The target is a Single Cache domain-containing protein from Noviherbaspirillum denitrificans.

Target sequence: MSRLSSVFIGVAVLCSAQSALAETERESEVKQLVKKAAAHIKTNGLDKACKDFSSTDTGFLKGELYVFVQDVNIKVLCHPTNARLVGKELLDLKDADGKAFNHEMAELAKSKGSGWITYRWPNPVTQQIGTKTTYIERVGDMIVGSGIYK

Starting minibinder sequence: QEEEDADKEEAFRFILQILEAFVENKSEDPSKNLEMWIRILGDDDEEEIEAYRKKFEKLKKEKEEKQ

A model of the two together, with the target as the first chain:
């Protein structure tokens, strides 16, 4: 009776895989929200969509998770957590670390049409500057985005 | 009038978050970038910009004294 003991399962490997799956789920949620927001703009128009993005009962605004819209020159069209940004041209604005993240965002939209960008931005839940990882998708002359805070 | 006061208080709180983040970051000269943030979130007024610049220096001094 020696069933041995070759059960040296990589428990560390399993823990790493579970962490990677959780991170992939959060990233997938952000991408799905952006795709849903883009479709919403196309179906209902920007004005209606912006109102819905600012409401907690429409599925677009939940805690740290919110949708913003800018034009391809980084003029803000919708911002549910800071209304004073709407109409402002942010291309040359740098984050608190000095990153020219809006130039990077404009170039990402122009070259690839979608992707991820990380920068420092106010967190509406903690009311402190956090590190935000944002997914953007270009829709015509607009950039639709949402992100998560690390 | 009450809506305007609430809007200005929200702007003030956001600008303070920006000022505090800049106090923590020493990697480059923040003065032009800080001014742009203040103009965007505030009322684009030179006296207001100077008041926030003075508040930034006060926060920076207070941070150094707690170190």

All structures and binding changes described here are computational predictions, and none has been checked by experiment.

## Variant 1: K8Y and A21E

With K8Y and A21E in helix 1, the binder ranks lower than its parent, the starting design. Lys8 only grazes target Arg84, while Ala21 rests against target Ile129. The variant cannot be placed reliably, so its contacts are unknown. A charged glutamate may suit the hydrophobic Ile129 poorly, but either mutation could be responsible.

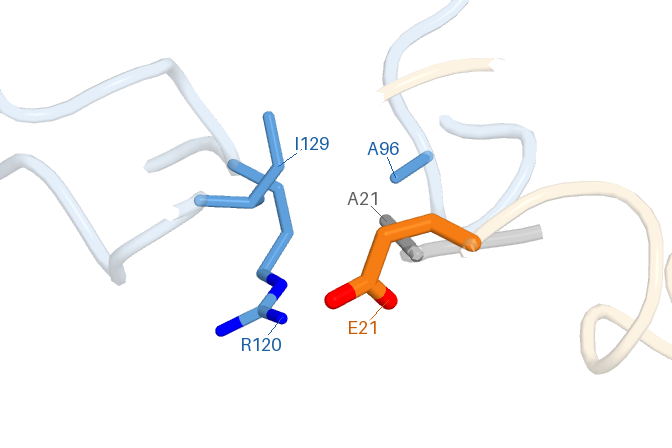
A21E near target Ala96, Arg120 and Ile129, with the old side chain in gray, the new one in orange and target residues in blue. These views use one predicted model apiece and draw its polar contacts as dashes; only those that persist from model to model count as bonds in the text.

## Variant 2: W37F and D43Q

W37F in helix 2 and D43Q in the following loop are predicted to impair binding severely. The parent's Trp37 lies against target Leu93 and Trp121 and hydrogen-bonds to the Lys94 backbone, while its Asp43 forms a salt bridge with target Arg84. No dependable pose emerges, but chemistry suggests two costs: phenylalanine lacks the indole NH donor, and glutamine lacks the charge.

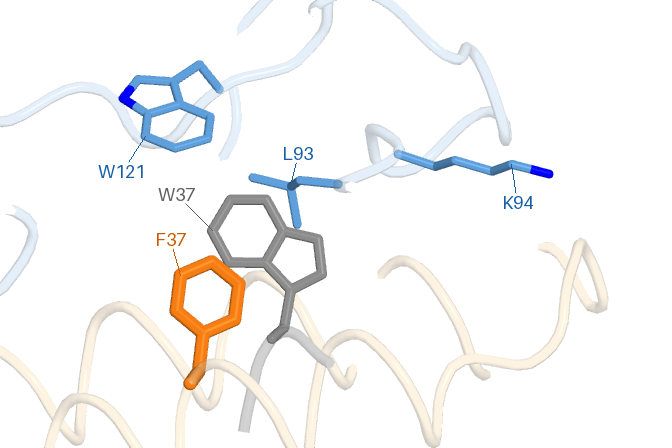
W37F beside target Leu93, Lys94 and Trp121.

## Variant 3: E28L and D43W

The loop mutations E28L and D43W make the design less likely to bind, by the model. Glu28 has no stable partner, and Leu28 merely brushes target Asp97 and Gly98. Trp43 gives up the salt bridge to target Arg84, and the backbones of binder Ile40 and Gly42 lose hydrogen bonds to the target. The added hydrophobic bulk apparently offers little in return.

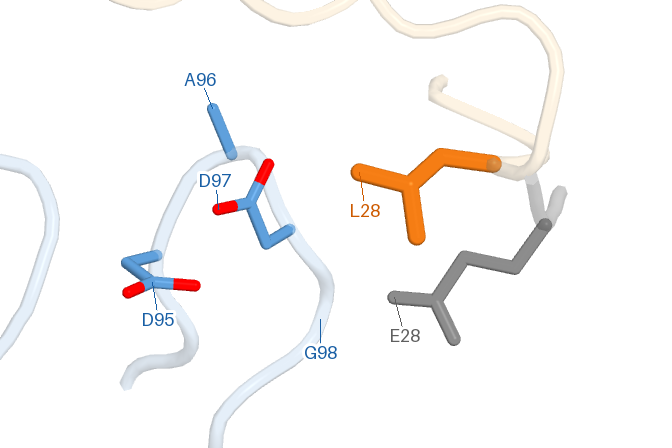
E28L near target Asp95, Ala96, Asp97 and Gly98.

## Variant 4: D7W and K8P

Combining D7W and K8P in helix 1 lowers the ranking. The binder shifts, and position 7 trades its salt bridge with target Arg84 for contacts with target Asn82, Leu85 and Pro122. Binder Ala11, Phe14 and Gln17 each lose some of their original packing. Proline lacks a backbone NH and may also disturb the helix.

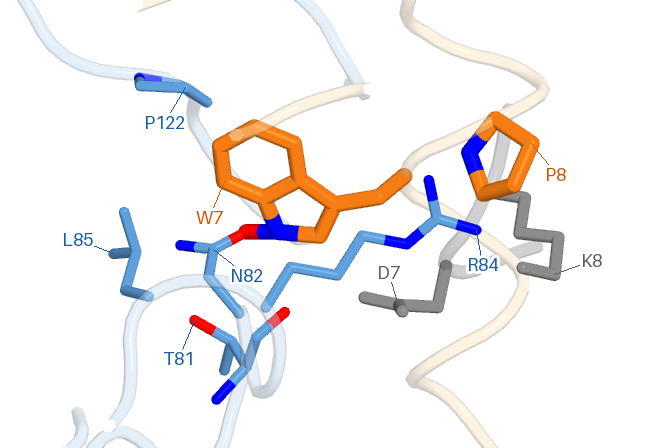
D7W and K8P near target Asn82, Arg84, Leu85 and Pro122, with the old binder superimposed on the new pose.

## Variant 5: E10Q and F14Y

E10Q and F14Y, both in helix 1, are predicted to improve binding. Phe14 touches target Asn82, whereas Tyr14, in a shifted pose, meets target Pro122, Gln127 and Gln128 and hydrogen-bonds to the Asn123 backbone. Position 10 stays marginal. Binder Gln17 and Ile18 engage target Ile129, while binder Asp7 and Ala11 release target Arg84.

Tyrosine's ability to both pack and hydrogen-bond plausibly helps, although neither mutation is tested alone. This variant becomes the parent.

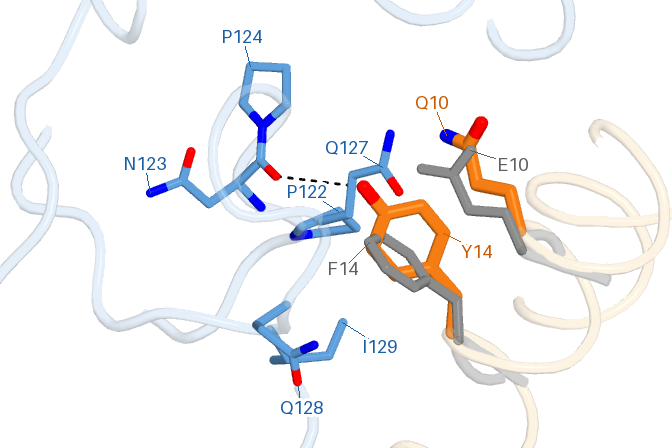
F14Y and E10Q near target Pro122, Asn123, Gln127 and Gln128, with the old binder superimposed on the new pose.

## Variant 6: Q17M and N33D

Adding Q17M in helix 1 and N33D in helix 2 raises the ranking. Gln17 hydrogen-bonds to target Gln128 and the Ile129 backbone. Met17 instead lies across target Pro122, Gln127, Gln128 and Ile129, a surface that may suit a flexible, nonpolar chain. Asp33 loses a hydrogen bond to the backbone of target Lys94 but stays against this positively charged residue.

The pose moves again: binder Asp7 regains target Arg84, and binder Tyr14 leaves target Asn123, Gln127 and Gln128. Both mutations are carried forward.

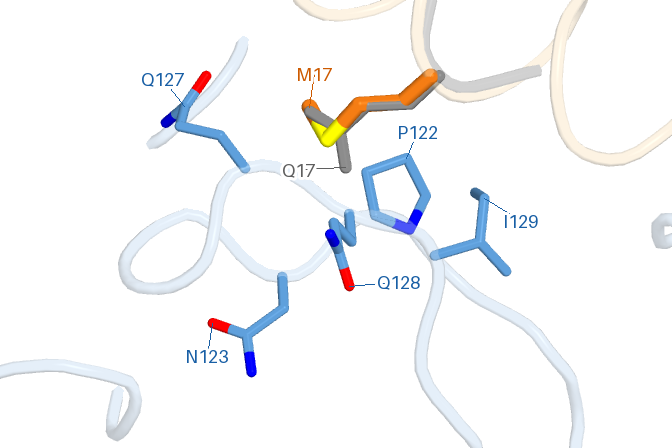
Q17M beside target Pro122, Gln127, Gln128 and Ile129, with the old binder superimposed on the new pose.

## Variant 7: I18L and S27D

The variant carrying I18L in helix 1 and S27D in the following loop ranks far lower. Leu18 keeps target Ile129 but loses Pro122, and binder Tyr14 loses a hydrogen bond to target Trp121. Like the serine before it, Asp27 skims target Asp97, so repulsion between the two carboxylates is a possible cause.

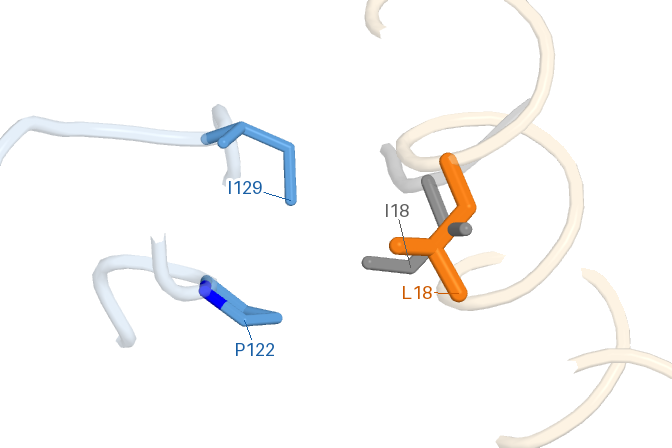
I18L beside target Pro122 and Ile129.

## Variant 8: G42H and D43F

By the model, G42H and D43F, where helix 2 ends, leave the design much less likely to bind. Gly42 sits at the edge of target Arg84, and binder Asp43 touches that arginine while forming a salt bridge with target Lys88. The variant has no trustworthy pose. Two bulky rings may crowd this positive patch while depriving it of an acidic partner.

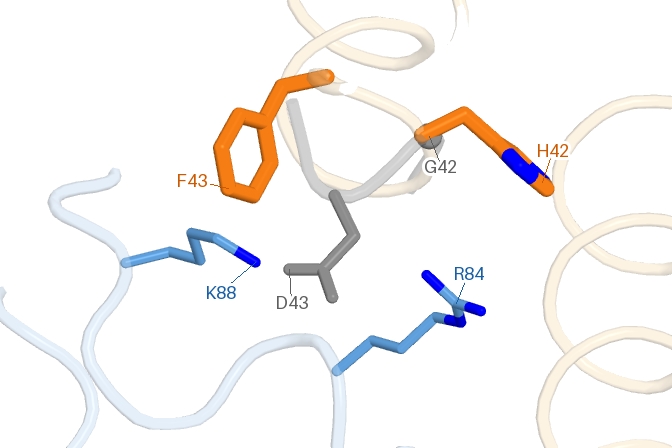
D43F and G42H near target Arg84 and Lys88.

## Variant 9: D7Y and I40Q

D7Y in helix 1 and I40Q in helix 2 are predicted to impair binding greatly. Tyr7 exchanges the salt bridge to target Arg84 for contact with Ala83, and binder Gln10 loses its hold on target Thr81, Asn82 and Ala83. Gln40 keeps isoleucine's contact with target Lys88, adds a backbone hydrogen bond to it and reaches Leu93. A polar amide against leucine may be costly despite the added contact.

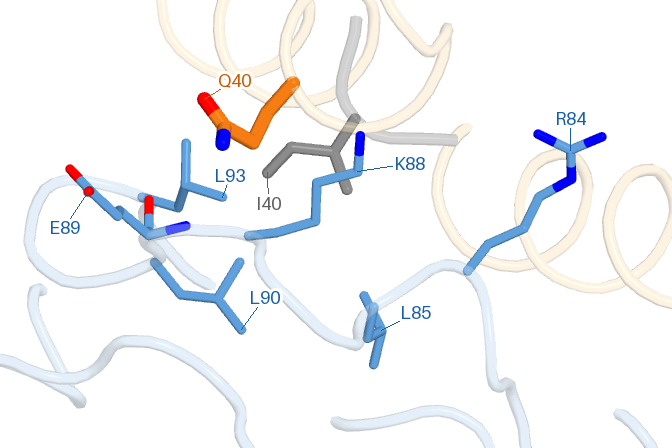
I40Q among target Leu85, Lys88, Leu90 and Leu93.

## Variant 10: I18L and N25A

Pairing I18L with the loop mutation N25A leaves the ranking about the same. Leu18 again keeps only target Ile129, and Ala25 lacks asparagine's hydrogen bond to the backbone of target Ala96. New contacts from binder residues 40 to 42 may offset this and the losses at binder Gln10 and Tyr14. The parent stays.

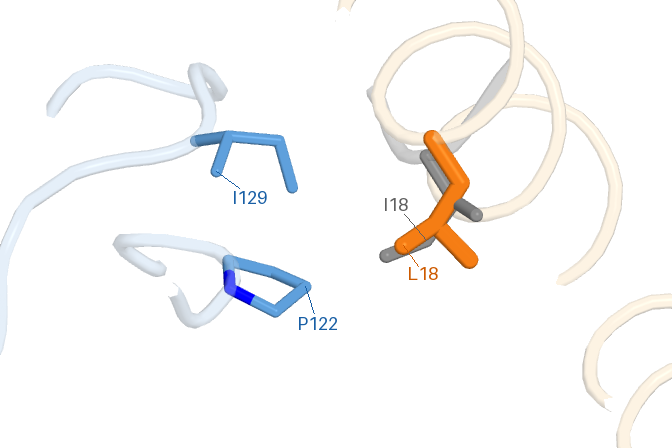
I18L with target Pro122 and Ile129.

## Variant 11: F22Y and D33A

With F22Y in helix 1 and D33A in helix 2, the design ranks lower. Phe22 rests on target Asp95 and Ala96, while Tyr22 keeps Ala96 and hydrogen-bonds to the target backbone at Lys94 and Asp95. Ala33 no longer reaches target Lys94. The new bonds seem not to repay that loss and others at binder Gln10, Tyr14 and Ile18.

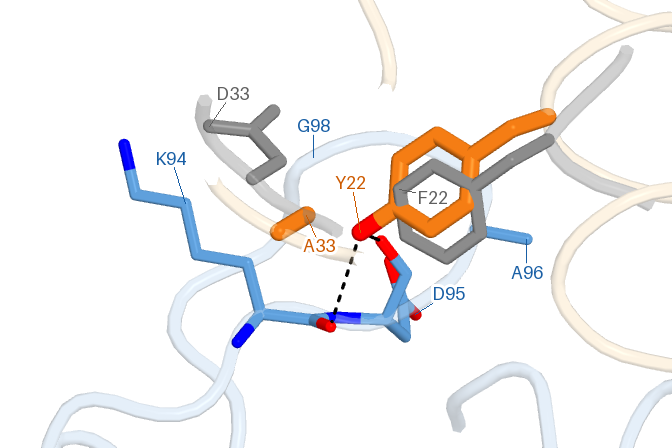
F22Y and D33A near target Lys94, Asp95 and Ala96.

## Variant 12: D7A

D7A alone is predicted to improve binding. Ala7 gives up the salt bridge with target Arg84 and scarcely reaches it or Ala83, while binder Gln10 loses a hydrogen bond to target Thr81. These contacts do not explain the gain, though alanine's preference for helices might. The mutation joins the parent.

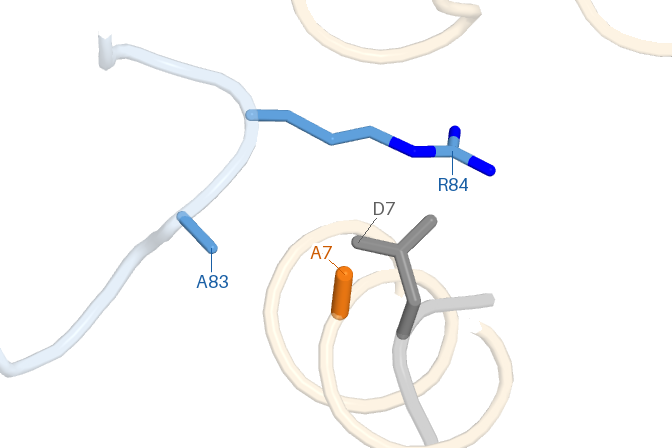
D7A beside target Ala83 and Arg84.

## Variant 13: A11F and Y14D

A11F and Y14D in helix 1 send the ranking far lower. In the parent, Ala11 fits against target Arg84, and Tyr14 hydrogen-bonds to target Thr81 and Trp121 while nestling among Asn82, Trp121 and Pro122. The variant's placement is uncertain. Aspartate probably cannot fill the ring's space, and phenylalanine may be too large at position 11.

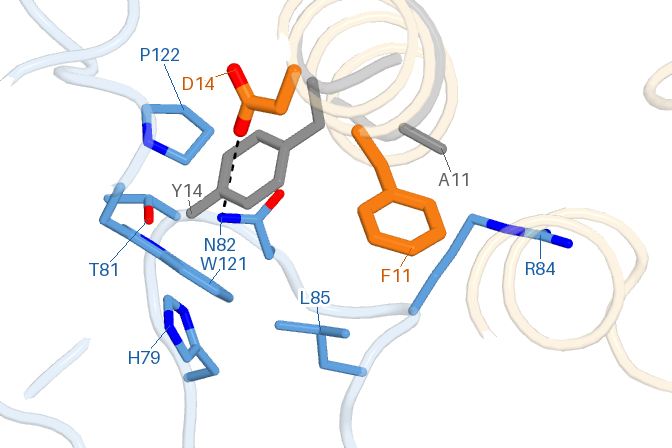
Y14D and A11F near target Thr81, Asn82, Arg84, Trp121 and Pro122.

## Variant 14: E48H

The single mutation E48H in helix 3 makes binding much less likely, by the model. Glu48 forms a salt bridge with target Arg84, whereas the shorter, mostly neutral His48 finds no lasting partner. Binder Gln10 also rearranges its contacts, and extra packing by binder Ile40 does not compensate. This isolated change suggests that the negative charge matters here.

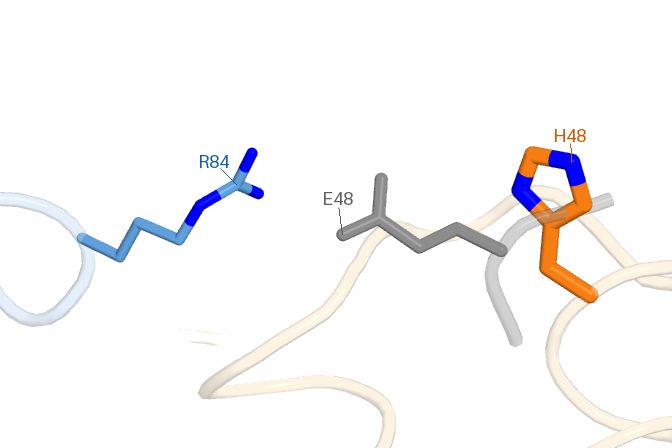
E48H near target Arg84.

## Variant 15: A6I and I18L

Together, A6I and I18L in helix 1 rank higher than the parent. Neither residue at position 6 engages the target steadily, and Leu18 once more keeps target Ile129 while losing Pro122, so the contacts leave the gain unexplained. I18L has now accompanied three different outcomes, which cautions against crediting it alone. Both mutations are kept.

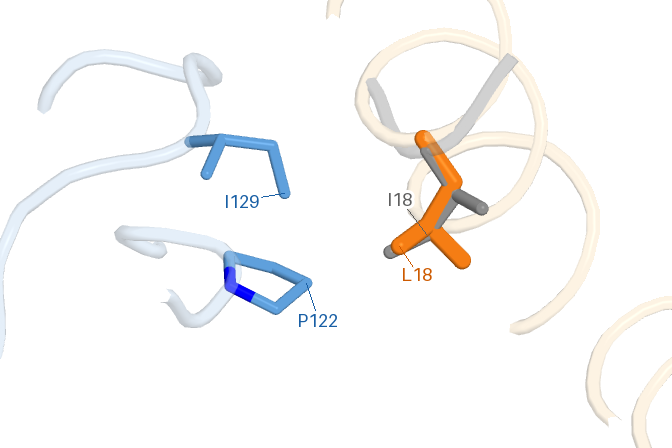
I18L next to target Pro122 and Ile129.

## Variant 16: F12I and S27R

F12I in helix 1 and S27R in the loop are predicted to impair binding sharply. Phe12 makes no stable target contact, and Ser27 only grazes target Asp97 and Gly98. Without a reliable pose, the cause is unclear. Phe12 may support the binder's own fold, or arginine may be too bulky for the loop despite the nearby negative charge.

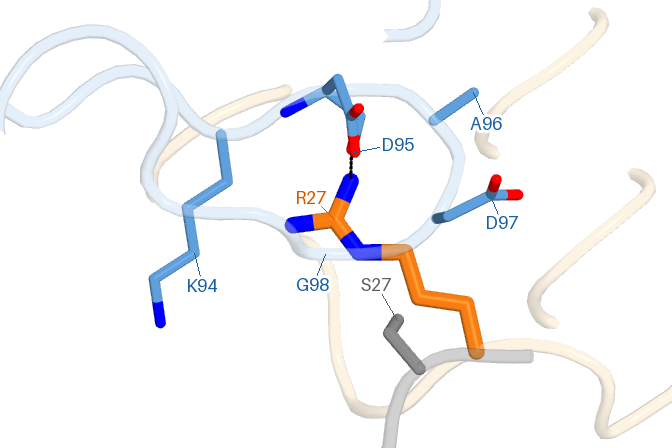
S27R near target Lys94, Asp95, Ala96, Asp97 and Gly98.

## Variant 17: A21D and M36L

A21D in helix 1 with M36L in helix 2 ranks far lower. Asp21 stays against target Ile129 and gains a salt bridge with Arg120. Met36 spans target Leu90, Asp92 and Leu93, but the branched Leu36 retains only Leu93. Binder Phe22 also loses target Asp95 and Ala96. Reduced packing, or a charge beside Ile129, may outweigh the new bridge.

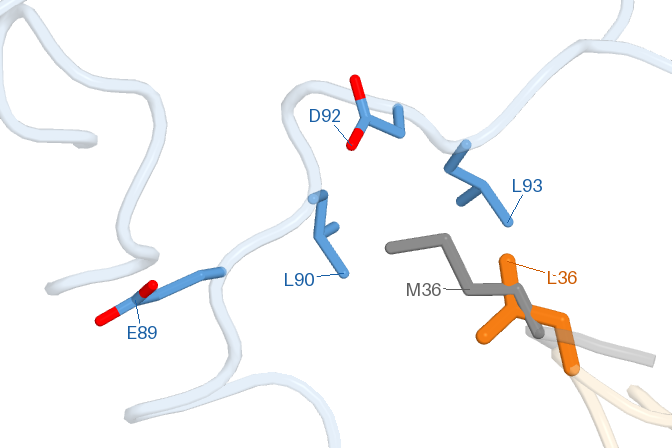
M36L beside target Leu90, Asp92 and Leu93.

## What this target wants from a binder

The best design is variant 15, which ranks far higher than the start and has a confidently predicted interface. It carries A6I, D7A, E10Q, F14Y, Q17M, I18L and N33D.

Final sequence: QEEEDIAKEQAFRYILMLLEAFVENKSEDPSKDLEMWIRILGDDDEEEIEAYRKKFEKLKKEKEEKQ

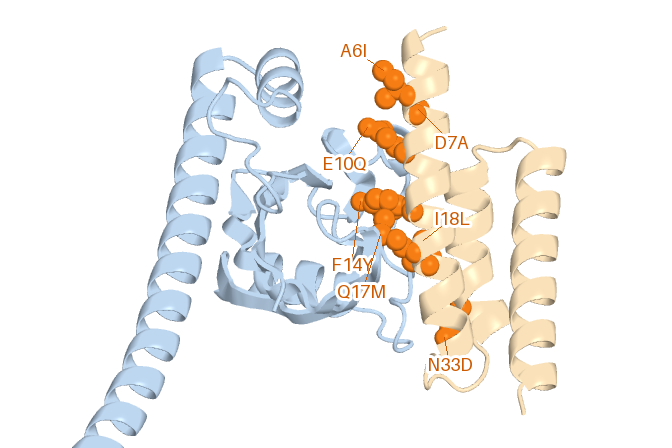
The final complex, with the target in pale blue, the binder in pale orange and side chains that differ from the start as orange spheres.

The predictions favor a largely hydrophobic face built from two helices. On helix 1, Tyr14 offers a ring and a hydroxyl to the region around target Trp121, the nonpolar Met17, Leu18 and Ala21 cover target Ile129, and Phe22 covers target Ala96. On helix 2, the flexible Met36 and aromatic Trp37 meet target Leu93, and Ile40 lies against target Lys88.

Around this face, the favored residues are polar. Binder Gln10 and Asn25 hydrogen-bond to the target backbone, and acids at binder positions 33, 43 and 48 pair with target Lys94, Lys88 and Arg84, respectively. Single mutations support glutamate over histidine at 48 but alanine over aspartate at 7, so salt bridges to the same arginine need not be equally useful.

The remaining evidence comes from paired mutations and is less certain. It argues against acids at binder position 21, charged residues at 27, smaller side chains at 14 and 37, a polar residue at 40, proline in helix 1, and removing the negative charge at 33 or 43.